# Nanobody designs against a DinI family protein

The starting design was a 113-residue nanobody (VHH) modelled against a DinI family protein from Pasteurellaceae, possibly just one domain of it.

Target sequence: MMQQSIDLALLKPQSIKEPQFLKAIAIVEEKLKQEYPNAIVRVRQSPSMSGLSVFGFGKNGRKEIEFFLENLFNDSYLFDEY

Starting nanobody: QVQLQESGGGLVQAGGSLRLSCAASGNPISRYEVGWYRQAPGKEREFVAAINSRGSTNYADSVKGRFTISRDNAKNTVYLQMNSLKPEDTAVYYCASGFNLYWGQGTQVTVSS

Predicted structure:
């Protein structure tokens, strides 16, 4: 069976302070691990470019993970700035 | 899924103005920060301006007083008004949103002297 992996790199939005952003992406990582328990998951800050790398999920895997992330970002208020 | 499309780039003489648009489709971007970034040939991508969900703005020092970012949530669109343009503003301009997960393909701005 192919090893599943998810690597998400995010450029910090300007309106969020770095400590809060680091906490938020740690929560995103935990949520991805809970949804995809057989995957190696990394979520990290990128200094210049955001990127999502998905392996081992088949043809529609990237799309499904993008949908999960979009719903997570929409519903969780993880990145709400004050 | 959110798709972002920049428009409004072009060739303009120094001292001129352009207005860029970042139109979102698929899902609303009203609850996200939208940011404009730019990249000139051979240089790293740099921050230009951002507007958060409550309308608060941030600008790079190099564009303060010349550029204005605004949002129209009813049209799911963000604008960058660029005035007093300089040759050093020449770059491809990108918009980003969705906690910077989504990026447009960019629009070229060229400022001639």
């Amino acid at each position: 069976m192919m090893q599943q992996s998810i690597d998400l790199a995010l450029l910090k939005p300007q309106s969020i302070k770095e400590p809060q952003f680091l906490k938020a992406i740690a929560i995103v990582e935990e949520k991805l691990k809970q949804e995809y328990p057989n995957a190696i998951v990394r979520v990290r800050q990128s200094p210049s470019m955001s990127g999502l790398s998905v392996f081992g999920f088949g043809k529609n895997g990237r799309k499904e993970i993008e949908f999960f992330l979009e719903n997570l970002f929409n519903d969780s208020y993880l990145f709400d700035e004050y | 899924q959110v798709q972002l499309q920049e428009s409004g780039g072009g060739l303009v003489q120094a001292g001129g103005s352009l207005r860029l648009s970042c139109a979102a489709s698929g899902n609303p971007i009203s609850r996200y920060e939208v940011g404009w970034y730019r990249q000139a040939p051979g240089k790293e991508r740099e921050f230009v301006a951002a507007i958060n969900s409550r309308g608060s703005t941030n600008y790079a020092d190099s564009v303060k007083g010349r550029f204005t970012i605004s949002r129209d949530n009813a049209k799911n669109t963000v604008y960058l008004q660029m005035n007093s343009l300089k040759p050093e503003d020449t770059a491809v301009y990108y918009c980003a949103s969705g906690f910077n997960l989504y990026w447009g393909q960019g629009t070229q701005v060229t400022v001639s002297s």

Numbering is sequential along each chain, not an antibody scheme. Structures and outcomes alike came from computer prediction, and none was measured experimentally.

The nanobody's CDR3 lay against hydrophobic target residues, including L11, P13, L69, F73 and F79. CDR1 reached helix residues E70 and N74 and the loop from P13 to S15, while CDR2 met E81 and Y82. Framework residues also covered the target's L11 and Q14. Each design was compared with the parent sequence, the best one up to that point.

## G98->T

G98, in the nanobody's CDR3, only grazed the target's F73. Threonine improved predicted binding, and this design became the parent sequence.

The pose shifted. T98 packed against the target's L10 and formed hydrogen bonds with the L11 backbone and S50, while the nanobody's N100 lost its bond to L11. A branched residue may have filled space and stiffened a loop that glycine left flexible.

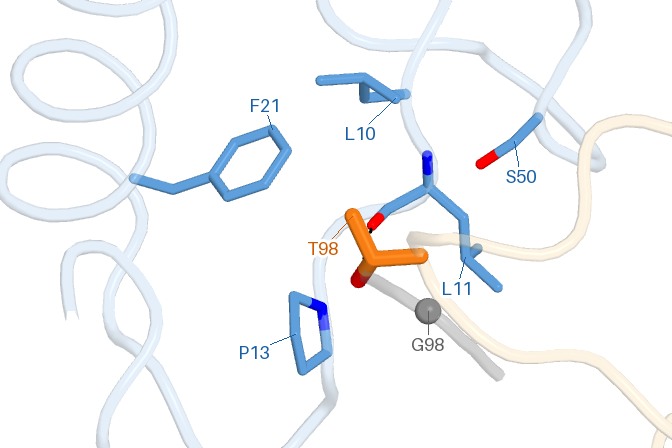
G98->T near target L10, L11 and S50, with the old binder overlaid on the new pose, the old residue gray, the new one orange and the target blue. Dashes in these pictures mark polar contacts in a single prediction; the description keeps to bonds found in a majority of the models.

## S53->R/R54->K

In CDR2, S53 hydrogen-bonded to the target's E81, which R54 only brushed. Predicted binding was greatly reduced, and no reliable pose emerged.

Although E81 is acidic, adding positive charge nearby did not help. Arginine may have been too long to replace serine's close-range bonding, but the changes were not separated.

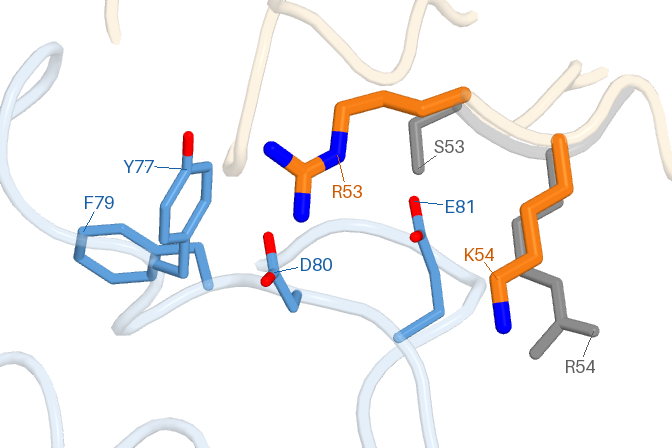
S53->R/R54->K overlaid on the parent pose, beside target Y77, F79, D80 and E81.

## F99->Y/L101->P

Both positions are in CDR3: F99 rested on the target's F73 and F79, and L101 on L8, S50 and L52. The pair sharply reduced predicted binding and left the placement uncertain.

Tyrosine brings a hydroxyl into a greasy patch, while proline restricts the backbone and removes leucine's reach. Either could have been responsible.

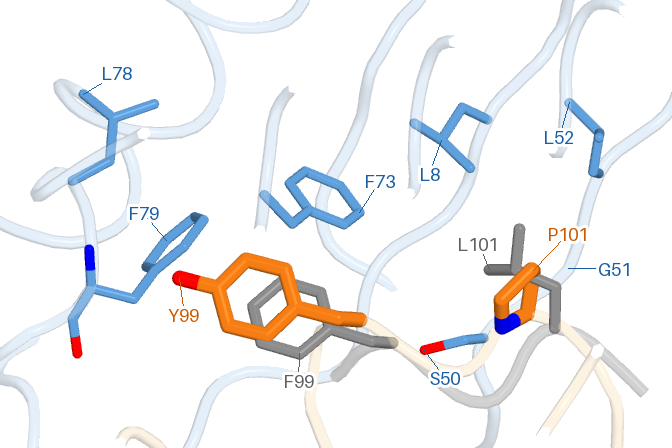
F99->Y/L101->P among target L8, S50, L52, F73 and F79.

## E33->Q/N100->L

E33, in CDR1, lay against the target's P13 and Q14 and hydrogen-bonded to the backbone of Q14 and S15 and to the S15 side chain. N100, in CDR3, had only slight contact with S50. Predicted binding was strongly reduced, with no dependable pose.

Glutamine keeps glutamate's shape but swaps an accepting oxygen for a donor, which probably suits backbone NH groups poorly. The leucine may also have contributed.

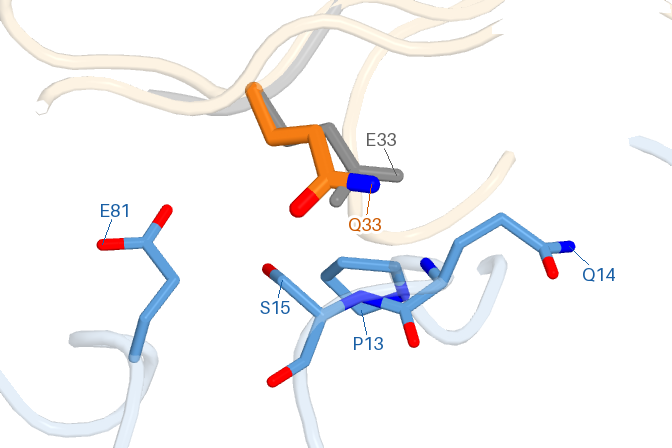
E33->Q from this pair, overlaid on the parent pose at target P13, Q14 and S15.

## N58->Y/F99->I

N58, in CDR2, was at the fringe of the target's Q14, and F99 contacted F73 and F79. Together the changes improved predicted binding, and both joined T98 in the parent sequence.

Y58 lay across Q14 and S15, while I99 kept the contact with F73. The nanobody's Y32 regained a hydrogen bond to N74, and N27 switched its bond from N74 to E70. Broader loop coverage or a better CDR3 fit could explain the gain.

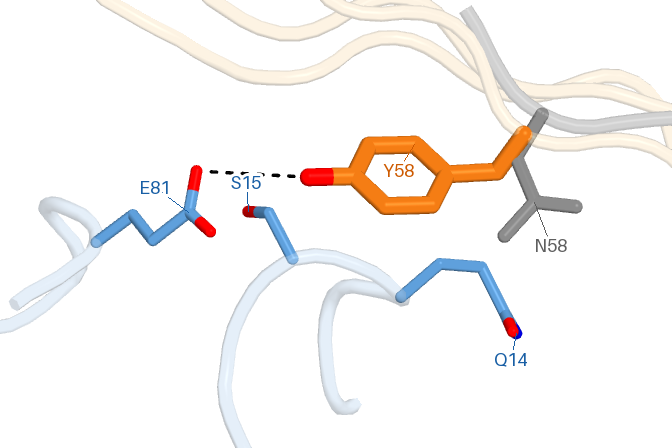
N58->Y from this pair, near target Q14, S15 and E81.

## N27->L/R54->S

N27, in CDR1, hydrogen-bonded to the target's E70, and R54 now formed a salt bridge with E81. Predicted binding was essentially unchanged, so the parent sequence was kept.

L27 found no lasting contact, but the backbone of the nanobody's V2 bonded to E70, and S54 hydrogen-bonded to E81. Both original interactions appeared replaceable.

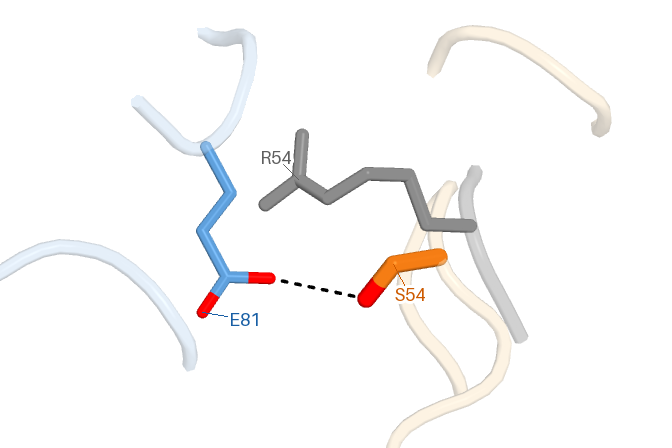
R54->S from this pair, beside target E81.

## E33->M

E33 still held the target's P13 to S15 loop through packing and hydrogen bonds. With methionine, predicted binding was greatly reduced and the nanobody could not be placed reliably.

Methionine offers comparable length without a carboxylate. This single change suggested that the loop needed glutamate's hydrogen bonding and that packing could not substitute.

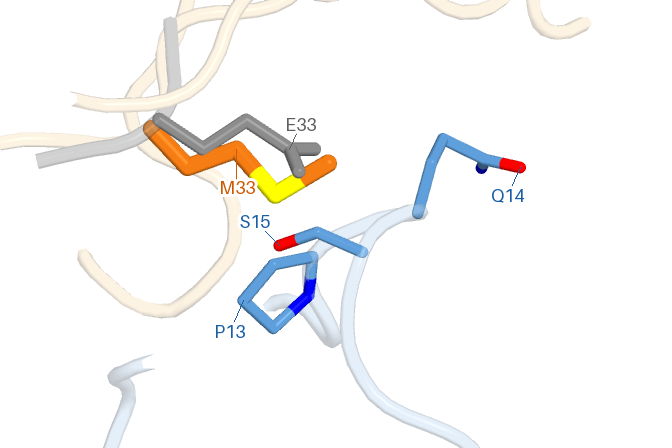
E33->M overlaid on the parent pose at target P13, Q14 and S15.

## R31->I

R31, in CDR1, hydrogen-bonded to the backbone of the target's N74 and leaned on Y77. Isoleucine reduced predicted binding by a large margin.

I31 hardly reached N74, and the nanobody's N27 stopped packing against E70. A short nonpolar side chain cannot donate to a backbone carbonyl, so CDR1 probably lost an anchor on the helix.

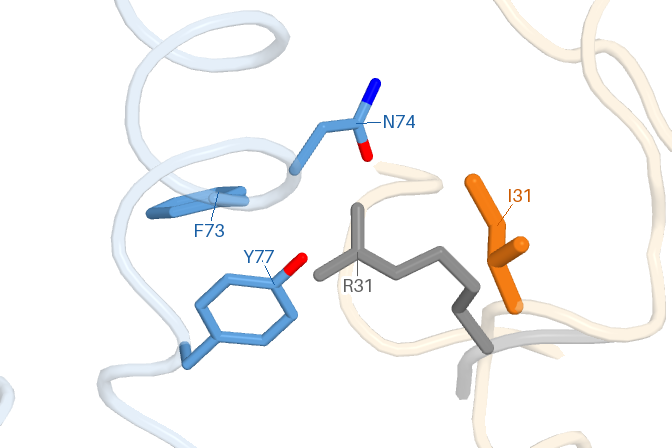
R31->I near target F73, N74 and Y77.

## N27->I/E33->R

These CDR1 residues bonded to different parts of the target, N27 to E70 and E33 to Q14 and S15. Predicted binding was severely reduced, and no convincing pose remained.

Position 27 had already tolerated leucine, so E33->R was the likelier cause. Arginine places bulky, positively charged donors where the loop seemed to need an acceptor.

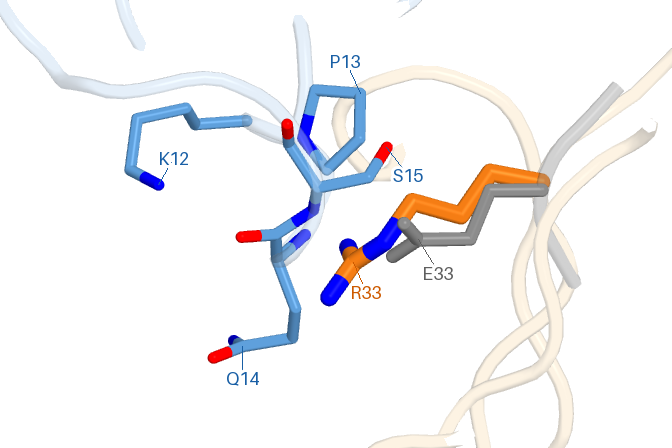
E33->R from this pair, overlaid on the parent pose at target K12, P13, Q14 and S15.

## Y58->W/I99->F

Y58 covered the target's Q14 and S15, and I99 touched F73. Enlarging both reduced predicted binding.

W58 kept the same partners and F99 reached F79 again, but the nanobody's T98 lost contact with F79 and W103 with M49. The larger side chains may have disturbed neighbouring packing, though neither could be singled out.

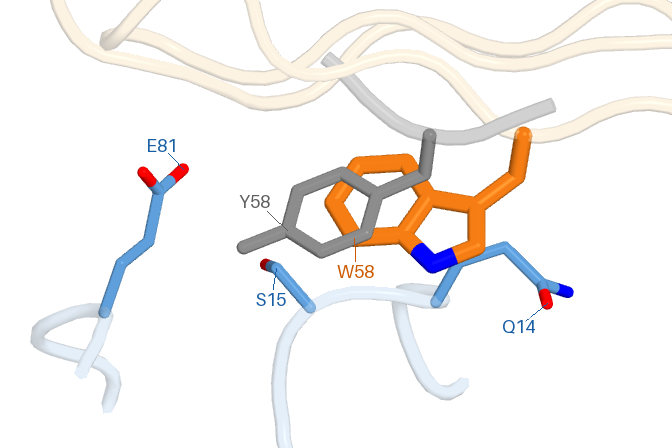
Y58->W from this pair, near target Q14, S15 and E81.

## R54->H

R54, in CDR2, was salt-bridged to the target's E81. Histidine left predicted binding about the same and was not carried forward.

H54 made only glancing contact with E81, and the nanobody's N52 lost its hydrogen bond there too. As with serine, the salt bridge seemed dispensable, perhaps because water competes for such interactions at an interface edge.

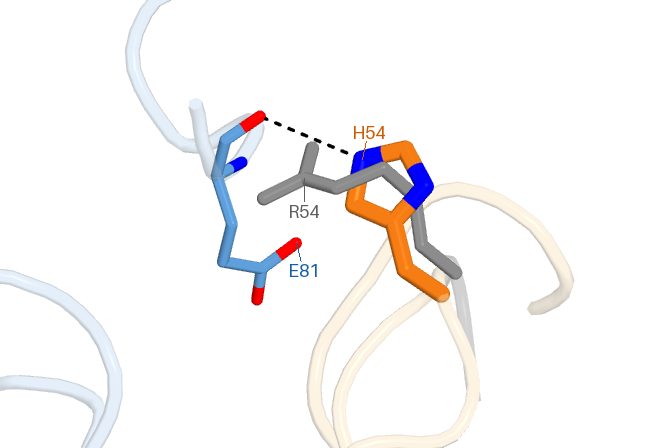
R54->H beside target E81.

## N52->Q/Y58->R

In CDR2, N52 touched the target's S15 and hydrogen-bonded to E81, while Y58 lay on Q14 and S15. This combination reduced predicted binding.

Q52 touched S15 and E81 without the hydrogen bond, R58 kept only Q14, and the nanobody's N27 let go of E70. The longer, more flexible side chains may have fitted less well, but the contacts did not identify a single cause.

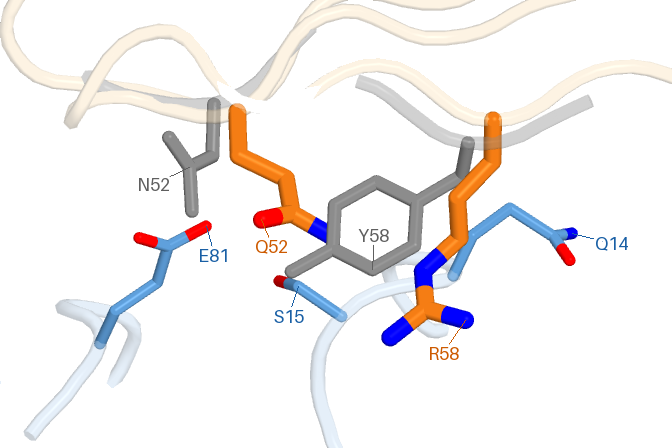
N52->Q/Y58->R near target Q14, S15 and E81.

## Y58->N/T98->I

Y58 packed against the target's Q14 and S15. T98 contacted L10 and F79 and hydrogen-bonded to L11 and S50. Predicted binding was improved, and the parent sequence now carried I98 and I99, with the original N58 restored.

The pose shifted again. N58 only skimmed Q14 and I98 only skimmed F73, but the nanobody's Y32 settled against F73 and S53 bonded to E81. The new residues' own contacts did not explain the gain. Isoleucine, branched like threonine, may have helped shape CDR3, although its effect was not isolated.

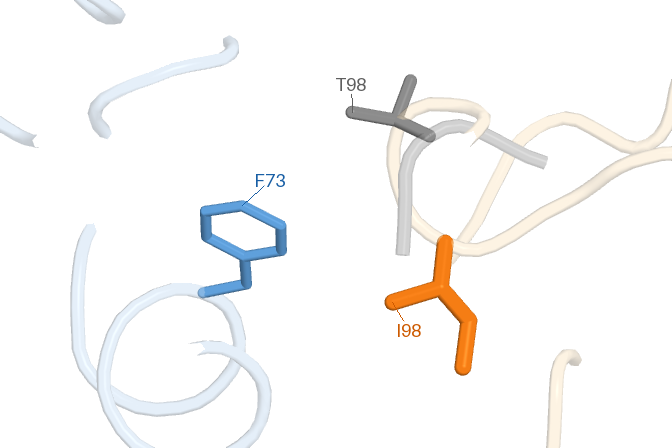
T98->I from this pair, near target F73, with the old binder overlaid on the new pose.

## E33->N

In the shifted pose, E33 retained its hydrogen bonds to the target's Q14 and S15. Asparagine greatly reduced predicted binding, leaving no trustworthy pose.

Asparagine is polar but shorter and uncharged. Alongside the other replacements at this position, it suggested that the loop needed a carboxylate with enough reach.

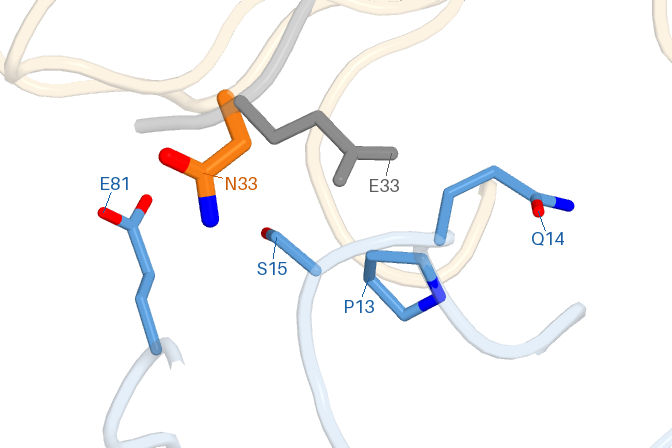
E33->N overlaid on the parent pose at target P13, Q14 and S15.

## I99->L

I99, in CDR3, sat among the target's P13, F73 and F79. Its isomer leucine strongly reduced predicted binding.

L99 kept F73 and F79 but not P13. The nanobody's N27 and Y102 lost contacts with E70 and E66, respectively, although R31 gained a salt bridge to D80. Since phenylalanine had also been accommodated here, the site probably depended on precise shape as well as hydrophobicity.

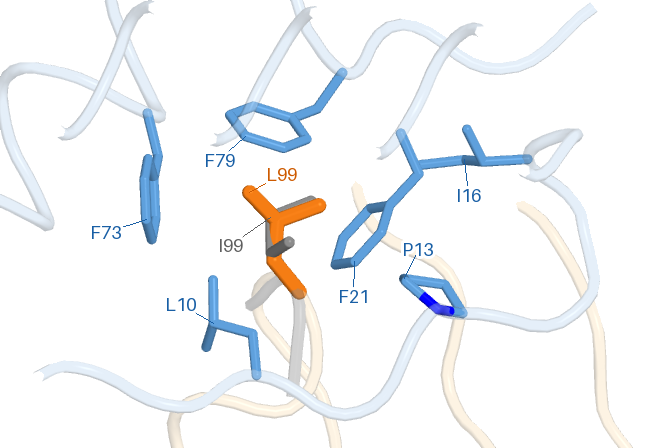
I99->L among target P13, I16, F21, F73 and F79.

## N100->L

N100, in CDR3, now packed against the target's L11 and hydrogen-bonded to its backbone, while its own backbone bonded to S50. Predicted binding was much reduced with leucine.

L100 touched L11 and P13 and kept the S50 bond, but could not bond to the L11 backbone. The nanobody's L101 also came away from F73, and Y102 from E66. Extra nonpolar contact apparently could not replace the amide's hydrogen bond in this pose.

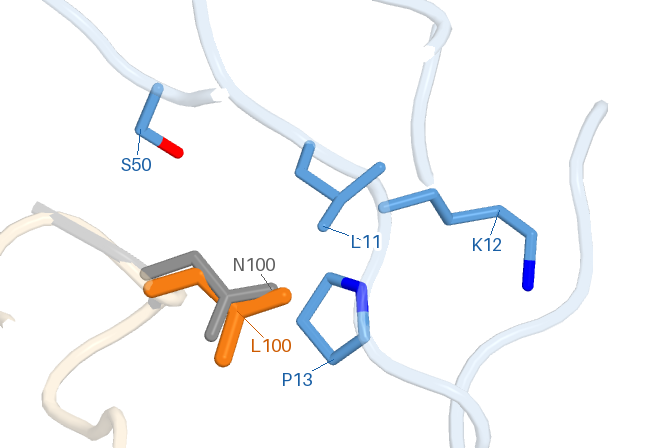
N100->L near target L11, K12, P13 and S50.

## N52->Y/S53->I

Both CDR2 residues met the target's E81, N52 by packing and S53 by hydrogen bonding. The changes reduced predicted binding sharply, and the nanobody's position became uncertain.

Isoleucine removes serine's hydroxyl, and tyrosine may crowd the acidic side chain. Both designs that replaced S53 fared badly, but each included another change.

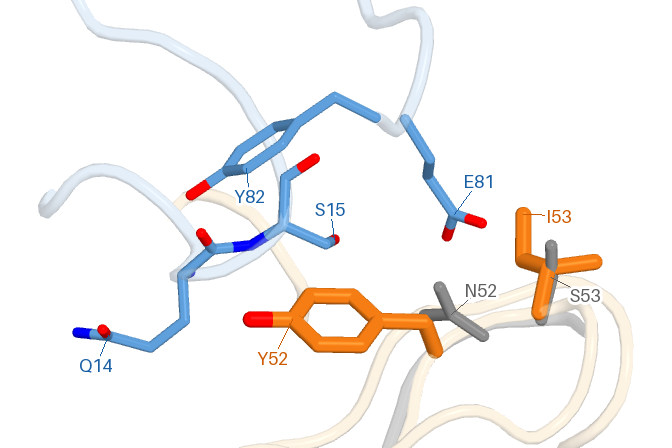
N52->Y/S53->I overlaid on the parent pose, near target Q14, S15, E81 and Y82.

## Y32->H

Y32, in CDR1, packed against the target's F73 and hydrogen-bonded to both the backbone and side chain of N74. Predicted binding was effectively unchanged with histidine, and the parent sequence stayed.

H32 kept the F73 contact and the bond to the N74 side chain. A smaller polar ring seemed able to do most of tyrosine's work.

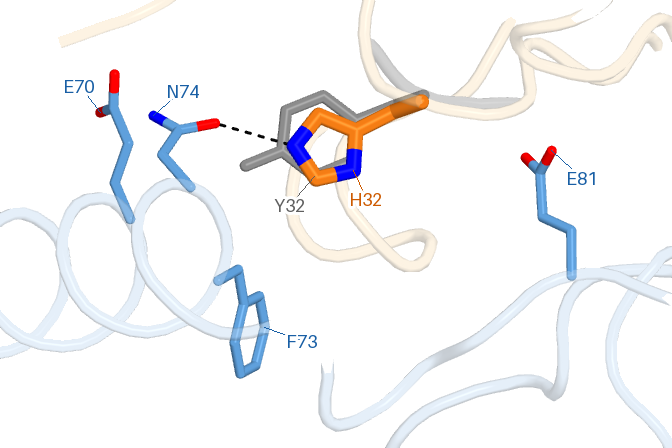
Y32->H near target E70, F73, N74 and E81.

## The resulting design and what the target favors

The best design came from Y58->N/T98->I and differed from the start only by G98->I/F99->I. Its predicted binding was greatly improved over the start, and its interface was modelled with confidence.

Final nanobody: QVQLQESGGGLVQAGGSLRLSCAASGNPISRYEVGWYRQAPGKEREFVAAINSRGSTNYADSVKGRFTISRDNAKNTVYLQMNSLKPEDTAVYYCASIINLYWGQGTQVTVSS

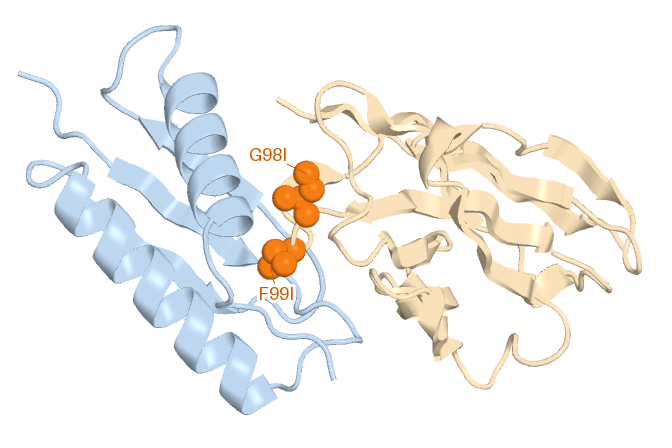
The whole final complex, with the target pale blue, the nanobody pale orange and the side chains that differ from the start as orange spheres.

The predictions favored a closely fitted hydrophobic CDR3: isoleucine at 99 against the target's P13, F73 and F79, with L101 against L69 and F73. At 98, designs with threonine or isoleucine outperformed those with glycine.

Around this core, they favored polar side chains that bond to the target's backbone: E33 for Q14 and S15, N100 for L11, and R31 for N74. A polar ring at 32 suited F73 and N74. Small polar residues at 52 and 53 appeared to suit E81, though that evidence came only from paired changes. Positions 27 and 54 were more forgiving, and 58 did not need an aromatic ring.

The predictions argued against replacing E33, making 31 or 100 nonpolar, putting leucine at 99, or adding bulk at 52 and 53. Tyrosine at 99 combined with proline at 101 was also strongly disfavored.